Student: The target is a helix-turn-helix transcriptional regulator: MLANKQALFDIRIQKRLTQKDLALASGLSERTINTYESDIDNLRNARYKNVEKVANALGVSVDEIFLSTVSEKPKQTA

The starting binder is a nanobody: QVQLVESGGGLVQAEGSLRLSCLVSGDVDRLVVMGWYRQAPGKQREFVARIYVGGNTEYADSVRGRFTISKDNSKKTLYLQMGSLQPEDTAVYYCRLNYPGIYWGQGTQVTVSS

Predicted structure:
């Protein structure tokens, strides 16, 4: 029912970061980033502070990570 | 420990140019996400430009076409080339690094006189 390609995956790819790069920039493990991208429920159940770290590393808001469809680049808010 | 030190600020006339530098010191493996932010008196700090490890760049609309962000990985240095400066660009400019946590420099003052 949920989209397989989340906004998080799309944002990371748009910014040309590997999962390893995003992990380093956010202070999370590469496995954690992969887990968040594999299923939206993993991201929805994640600790809010971890989602904030990812959003901050990507220069986007937390809300933008949960968008299922993106017609344009996410806003640059951070 | 990681430290960021900005330099290159100063007083410049409108339409002038400045180049800011930010030296990253400490045990940093990769400059994955770095950027420039600025804060004018009485205003919130705002995004100016960002560069990613792969080289792609992002700019605030207010500076697009006038400012260029770049980096030198071998020197662990981030740059901001600022051209066509206007009084509205007057602010303290801060360097930022996303590396397990967020690191900020202390800032460098840029003042553009009319």
């Amino acid at each position: 029912m949920l989209a397989n390609k989340q906004a998080l995956f799309d944002i990371r790819i748009q910014k040309r970061l590997t999962q390893k790069d995003l992990a380093l920039a956010s202070g999370l493990s590469e496995r954690t980033i992969n887990t968040y991208e594999s299923d939206i429920d993993n991201l929805r159940n994640a600790r809010y502070k971890n989602v904030e770290k990812v959003a901050n590393a990507l220069g986007v808001s937390v809300d933008e990570i949960f968008l299922s469809t993106v017609s344009e680049k996410p806003k640059q808010t951070a | 420990q990681v430290q960021l030190v900005e330099s290159g600020g100063g007083l410049v006339q409108a339409e002038g140019s400045l180049r800011l530098s930010c030296l990253v010191s400490g045990d940093v493996d990769r400059l994955v996400v770095m950027g420039w932010y600025r804060q004018a008196p009485g205003k919130q700090r705002e995004f100016v430009a960002r560069i990613y490890v792969g080289g792609n760049t992002e700019y605030a609309d207010s500076v697009r076409g006038r400012f260029t962000i770049s980096k030198d990985n071998s020197k662990k240095t981030l740059y901001l080339q600022m051209g066509s400066l206007q009084p509205e660009d007057t602010a303290v400019y801060y360097c930022r690094l996303n590396y397990p946590g967020i690191y900020w420099g202390q800032g460098t003052q840029v003042t553009v006189s009319s």

Tutor: All structures and outcomes here are computed rather than measured, with each effect drawn from comparing predicted interfaces.

Student: What does mutating the binder's Val53 to Phe do?

Tutor: It ranks far worse. Val53, in CDR2, only grazes target Leu17 and Asp21, and with Phe the binder cannot be placed reliably. There may be no room for a ring.

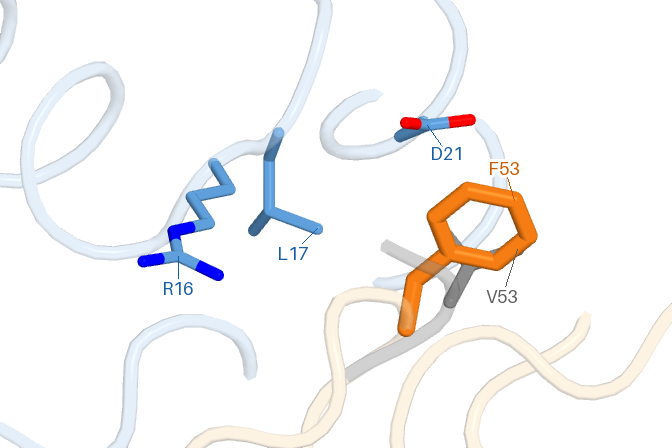
Val53 to Phe near target Arg16, Leu17 and Asp21, with the old side chain gray, the new one orange and target residues blue. Only one of the repeated predictions is pictured each time, with dashes for its possible hydrogen bonds; the discussion ignores those that don't recur across predictions.

Student: And Arg50 to Trp with Gly101 to Ala?

Tutor: The calculation strongly disfavors the pair. Arg50 sits near the like charge of target Lys15, and Gly101, in CDR3, brushes target Ala25. Removing that repulsion might seem helpful, but the variant yields no trustworthy complex to explain the loss.

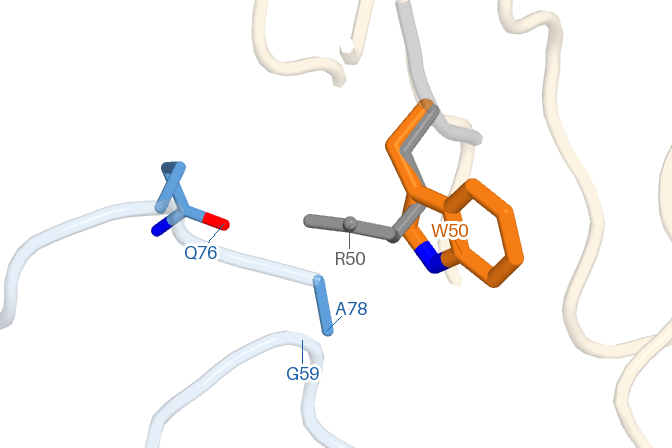
Arg50 to Trp, overlaid on the earlier pose, near target Gly59, Gln76 and Ala78.

Student: What about Tyr52 to Phe with Gly54 to Ser?

Tutor: This ranks far better and becomes the incumbent, the design that later variants build on. Position 52 gives up its hydrogen bond to target Lys15, still rests against Lys15 and Leu17, and now reaches Leu58, a nonpolar setting that plausibly suits Phe. Where glycine had no steady contact, Ser54 hydrogen-bonds to the target's Lys15 backbone and lies against Arg16. Either mutation could supply the gain.

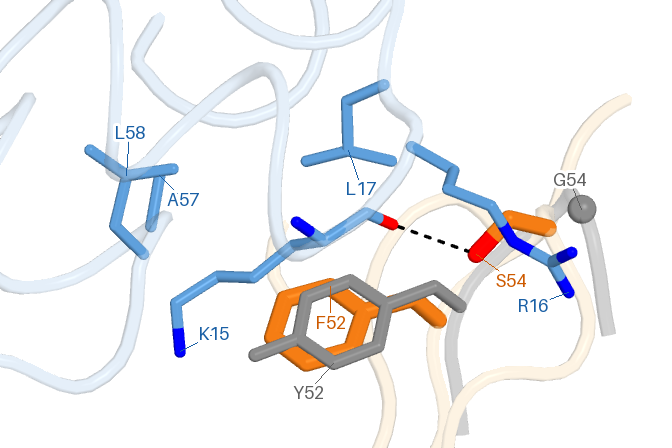
Tyr52 to Phe and Gly54 to Ser, with target Lys15, Arg16, Leu17 and Leu58.

Student: How does the binder's Asn56 to Ile fare?

Tutor: It is favored and carried forward. Asn hydrogen-bonds to target Arg16 and the Gln14 backbone while touching Lys15. Ile loses those bonds but packs against both Lys15 and Arg16, whose long carbon stems probably suit a nonpolar partner.

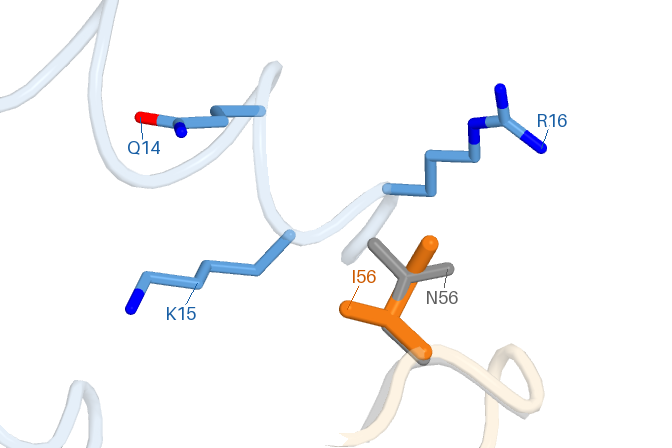
Binder Asn56 to Ile, with target Gln14, Lys15 and Arg16.

Student: Then Phe52 to Tyr with Ile56 to Phe?

Tutor: That ranks worse than the incumbent. Tyr52 hydrogen-bonds to target Lys15 and the Leu58 backbone but stops packing against Leu58. Phe56 adds target Gln14 to its neighbors, and binder Tyr37 and Phe47 reach the target's tail. Extra contacts do not guarantee a better rank.

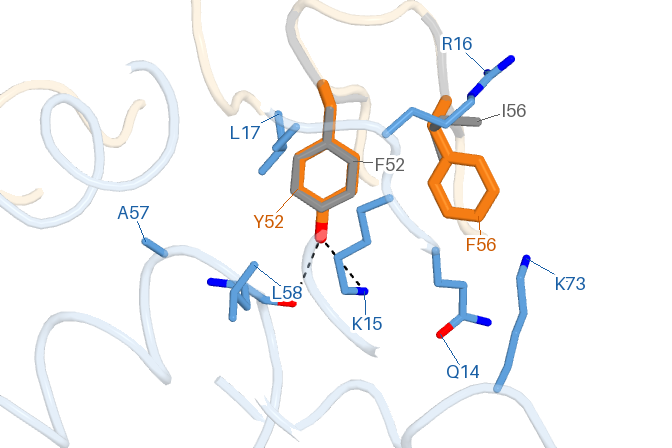
Phe52 to Tyr and Ile56 to Phe, the old binder overlaid on the new pose, with target Gln14 through Leu17 and Leu58.

Student: And Ile56 to Gly?

Tutor: It is strongly disfavored. Packing against target Lys15 disappears, Arg16 is only skimmed, and the binder shifts. The Ile side chain seems to help seat CDR2.

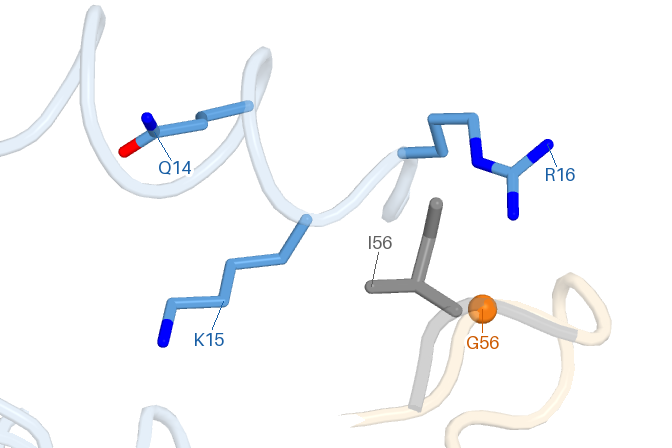
Ile56 to Gly, with target Gln14, Lys15 and Arg16.

Student: In CDR3, what about Asn98 to Thr with Pro100 to Arg?

Tutor: The rank is about the same, so the incumbent stays. Thr98 keeps target Ala25 and adds Ala57. Arg100 touches target Leu24 as proline does and adds backbone-to-backbone hydrogen bonds with Leu24 and Ala25, while binder Val53 meets target Asp21. These additions bring no clear benefit.

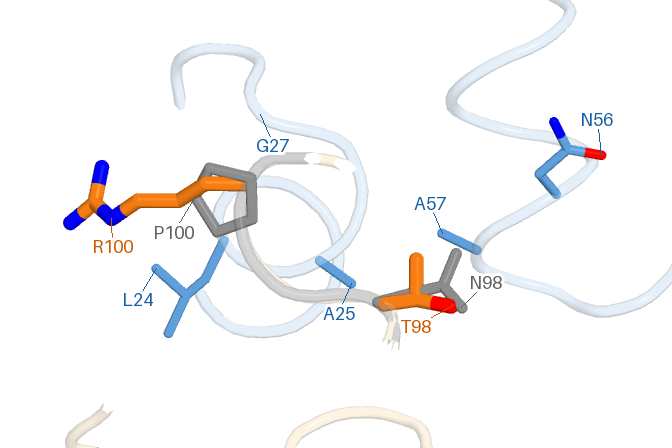
Asn98 to Thr and Pro100 to Arg, with target Leu24, Ala25 and Ala57.

Student: Val32 to Ile with Arg50 to Thr?

Tutor: This variant ranks far worse. Ile32, in CDR1, keeps valine's contacts with target Asp21, Leu24 and Ala25. Thr50 loses the packing that the incumbent's Arg50 makes against target Gly59, and binder Arg30 and Tyr99 both come off target Leu24. Either mutation could be responsible.

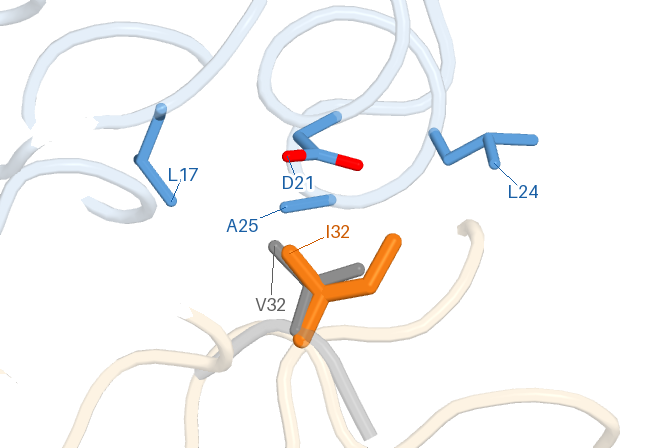
Val32 to Ile, with target Leu17, Asp21, Leu24 and Ala25.

Student: What happens with Val33 to Ala, Arg96 to Thr and Gly101 to Ser?

Tutor: The calculation strongly disfavors them and finds no dependable binding arrangement. In the incumbent, Val33 only brushes target Ala25 and Ala57, Arg96 grazes target Asn56, and Gly101 has no steady partner. Such slight contacts do not explain the drop, so perhaps these residues support the loops' shape.

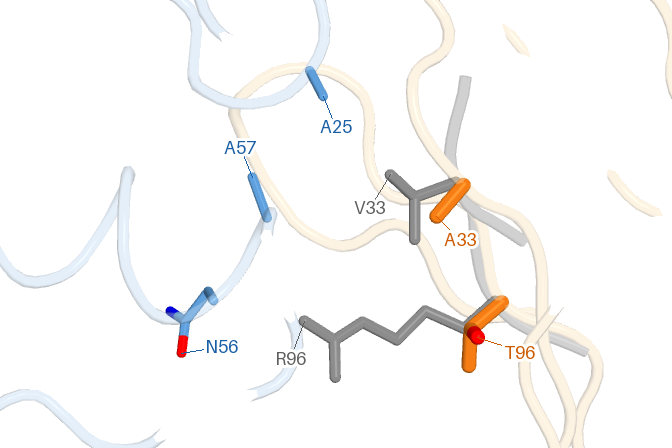
Val33 to Ala and Arg96 to Thr, overlaid on the earlier pose, with target Ala25, Asn56 and Ala57.

Student: And Gly55 to Asp, Asn98 to Phe and Pro100 to Gln?

Tutor: Together they rank better, and all three join the incumbent. Phe98 extends the packing from target Ala25 onto Asn56 and Ala57, where small alanines may leave room for a ring. Gln100 stays against target Leu24 and adds a backbone-to-backbone hydrogen bond with it. Position 55 has no steady contact before or after. The credit cannot be divided among them.

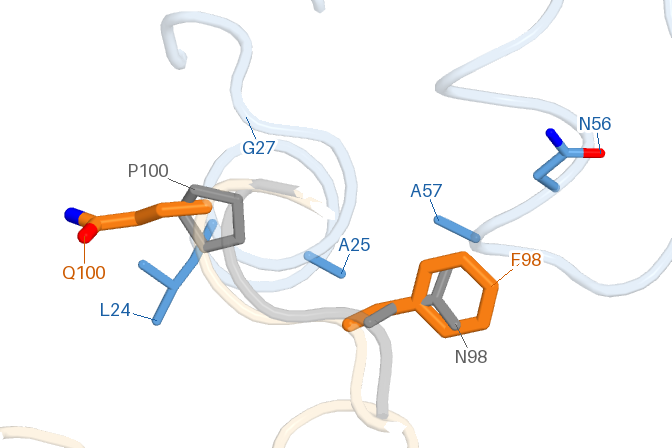
Asn98 to Phe and Pro100 to Gln, with target Leu24, Ala25, Asn56 and Ala57.

Student: What does Phe52 to Leu do?

Tutor: It ranks worse. Leu keeps target Lys15 and Leu17 but misses Leu58, and binder Arg50 ends up near the positive charge of Lys15. The ring's reach appears to matter along with its nonpolar character.

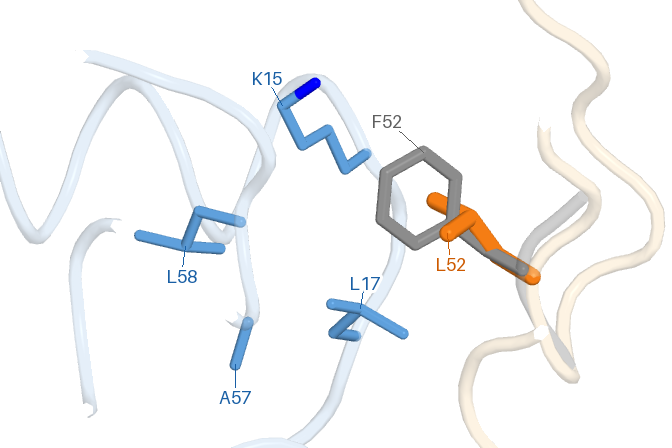
Phe52 to Leu, with target Lys15, Leu17 and Leu58.

Student: Tyr99 to Lys?

Tutor: The mutation is disfavored. Tyr99 lies against target Leu24, whereas Lys only skims Leu24 and Ala25. Binder Gln100 also loses its packing there, though it gains target Gly27 and a backbone bond with Ala25. A ring probably covers the leucine better than a flexible, charged chain.

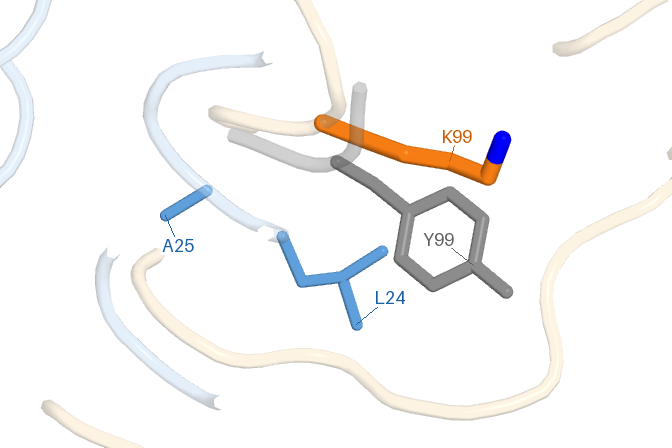
Tyr99 to Lys, with target Leu24 and Ala25.

Student: How about Phe52 to Pro with Phe98 to Trp?

Tutor: That ranks far worse, with no credible docking. It replaces both the ring on target Lys15, Leu17 and Leu58 and the ring on Ala25, Asn56 and Ala57. Proline may distort CDR2, or Trp may be too bulky.

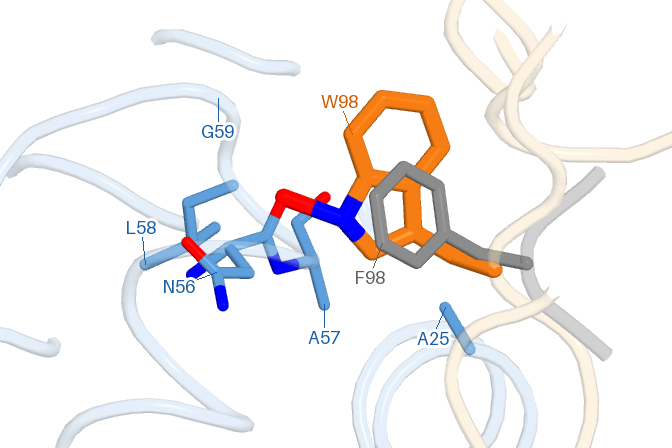
Phe98 to Trp, with target Ala25 and Asn56 through Gly59.

Student: And Val32 to Phe?

Tutor: The calculation disfavors it. Phe touches the same target Asp21, Leu24 and Ala25, but binder Tyr99 and Gln100 lose their packing against Leu24. The larger side chain seems to displace CDR3, and new contacts from binder Val33 to target Ala57 and binder Phe98 to target Lys53 do not compensate.

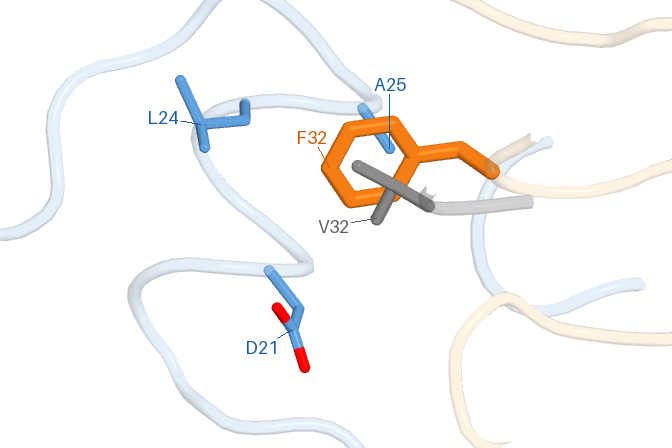
Val32 to Phe, with target Asp21, Leu24 and Ala25.

Student: What about Phe52 to Glu?

Tutor: Glu ranks far worse and leaves the binder's placement uncertain. Although target Lys15 offers an opposite charge, Phe also lies against target Leu17 and Leu58, where burying a carboxylate is probably costly.

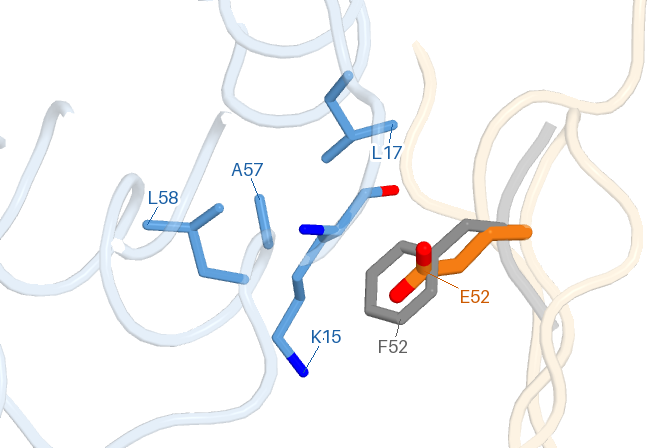
Phe52 to Glu, with target Lys15, Leu17 and Leu58.

Student: Arg30 to Glu with Phe98 to Asn?

Tutor: It roughly ties with the incumbent, which stays. The salt bridge from Arg30 to target Asp21 becomes a pairing of like charges. Asn98 keeps target Ala25, loses Ala57 and hydrogen-bonds to Asn56, which binder Ile102 now touches. The salt bridge appears dispensable, unless the other mutation masks its loss.

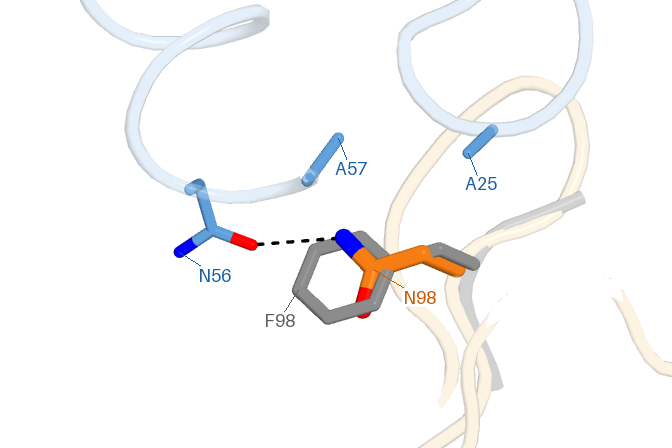
Phe98 to Asn, with target Ala25, Asn56 and Ala57.

Student: And Val32 to Ile, Phe98 to Asn and Gln100 to Arg?

Tutor: The rank is essentially unchanged, and none is kept. Ile32 and Arg100 preserve their predecessors' contacts. Asn98 gives up target Ala57, but it and binder Arg96 hydrogen-bond to target Asn56. Since Ile32 is tolerated here, its earlier loss alongside Arg50 to Thr more likely stems from position 50.

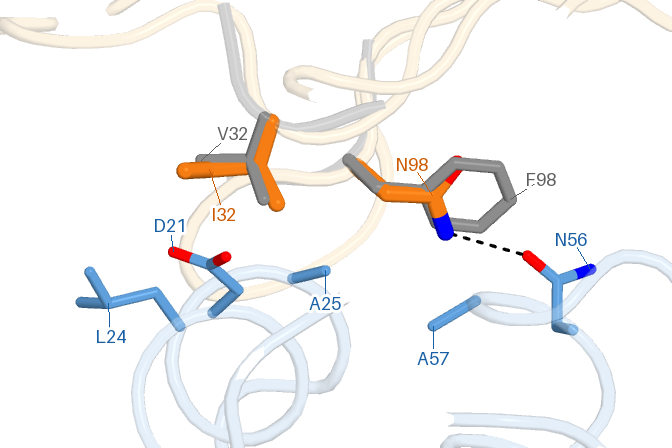
Val32 to Ile and Phe98 to Asn, with target Asp21, Leu24, Ala25, Asn56 and Ala57.

Student: What happens with Val32 to Asn, Tyr99 to Leu and Gln100 to Phe?

Tutor: They are strongly disfavored. Asn32 keeps target Ala25 but loses Asp21 and Leu24, and Leu99 hardly reaches the target. Phe100 moves its backbone bond to target Ala25 and its packing to Gly27. All three positions stop packing against Leu24, a likely cause.

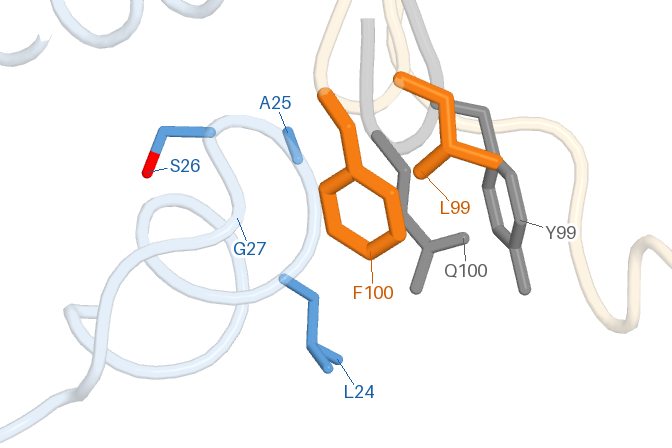
Tyr99 to Leu and Gln100 to Phe, the old binder overlaid on the new pose, with target Leu24 through Gly27.

Student: And Phe52 to Leu with Phe98 to Ile?

Tutor: This pair ranks far worse. Leu52 again misses target Leu58, and Ile98 keeps target Ala25 and Ala57 but loses Asn56. A new hydrogen bond from binder Arg50 to target Gln76 does not rescue it. The drop exceeds that of Leu52 alone, suggesting that Ile98 adds a cost.

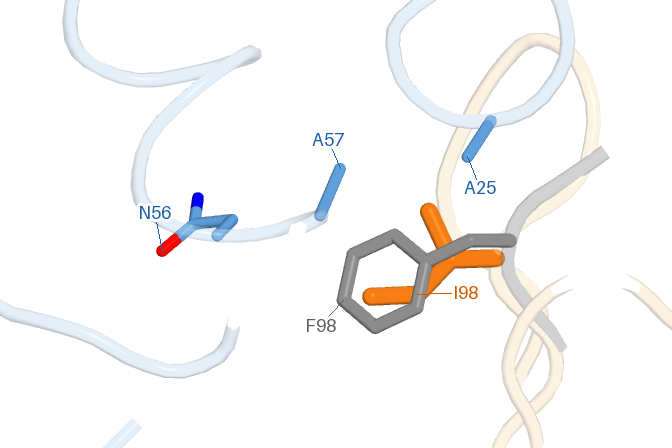
Phe98 to Ile, with target Ala25, Asn56 and Ala57.

Student: Which design ranks best overall?

Tutor: The incumbent carrying Tyr52 to Phe, Gly54 to Ser, Gly55 to Asp, Asn56 to Ile, Asn98 to Phe and Pro100 to Gln. It ranks far better than the start, and its interface is predicted with confidence. Its sequence is: QVQLVESGGGLVQAEGSLRLSCLVSGDVDRLVVMGWYRQAPGKQREFVARIFVSDITEYADSVRGRFTISKDNSKKTLYLQMGSLQPEDTAVYYCRLFYQGIYWGQGTQVTVSS

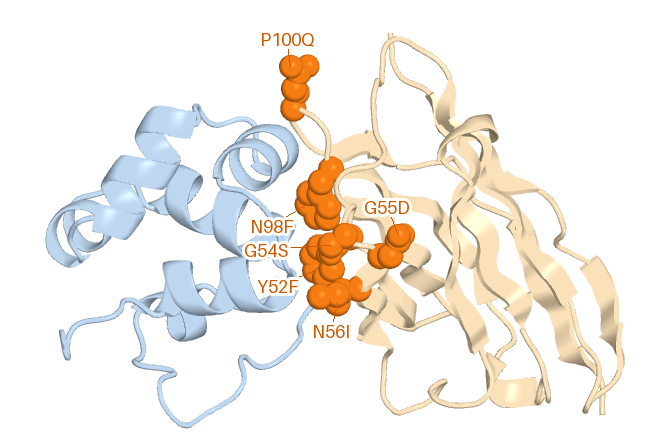
The final complex, with the target pale blue, the binder pale orange and side chains that differ from the start as orange spheres.

Student: So what does this target want from a binder?

Tutor: The predictions favor covering two patches. On the first, binder Phe52 spans target Lys15, Leu17 and Leu58, nonpolar Ile56 lies along target Lys15 and Arg16, and small, polar Ser54 bonds to the Lys15 backbone, though its contribution is never isolated. Binder Glu58 forms a salt bridge with that lysine, whose value is untested.

On the second, around target Leu24 and Ala25, they favor a modest branched side chain at binder position 32 and Tyr at 99. Position 98 accepts Phe or Asn, both able to engage target Asn56, and position 100 accepts Gln or Arg, bonding through the backbone.

They disfavor Leu or Glu at binder position 52, Gly at 56, Phe at 32 or 53, and mutations that uncover target Leu24. Binder Arg50, Val33, Arg96 and Gly101 are safest left alone, although that evidence comes only from combined mutations.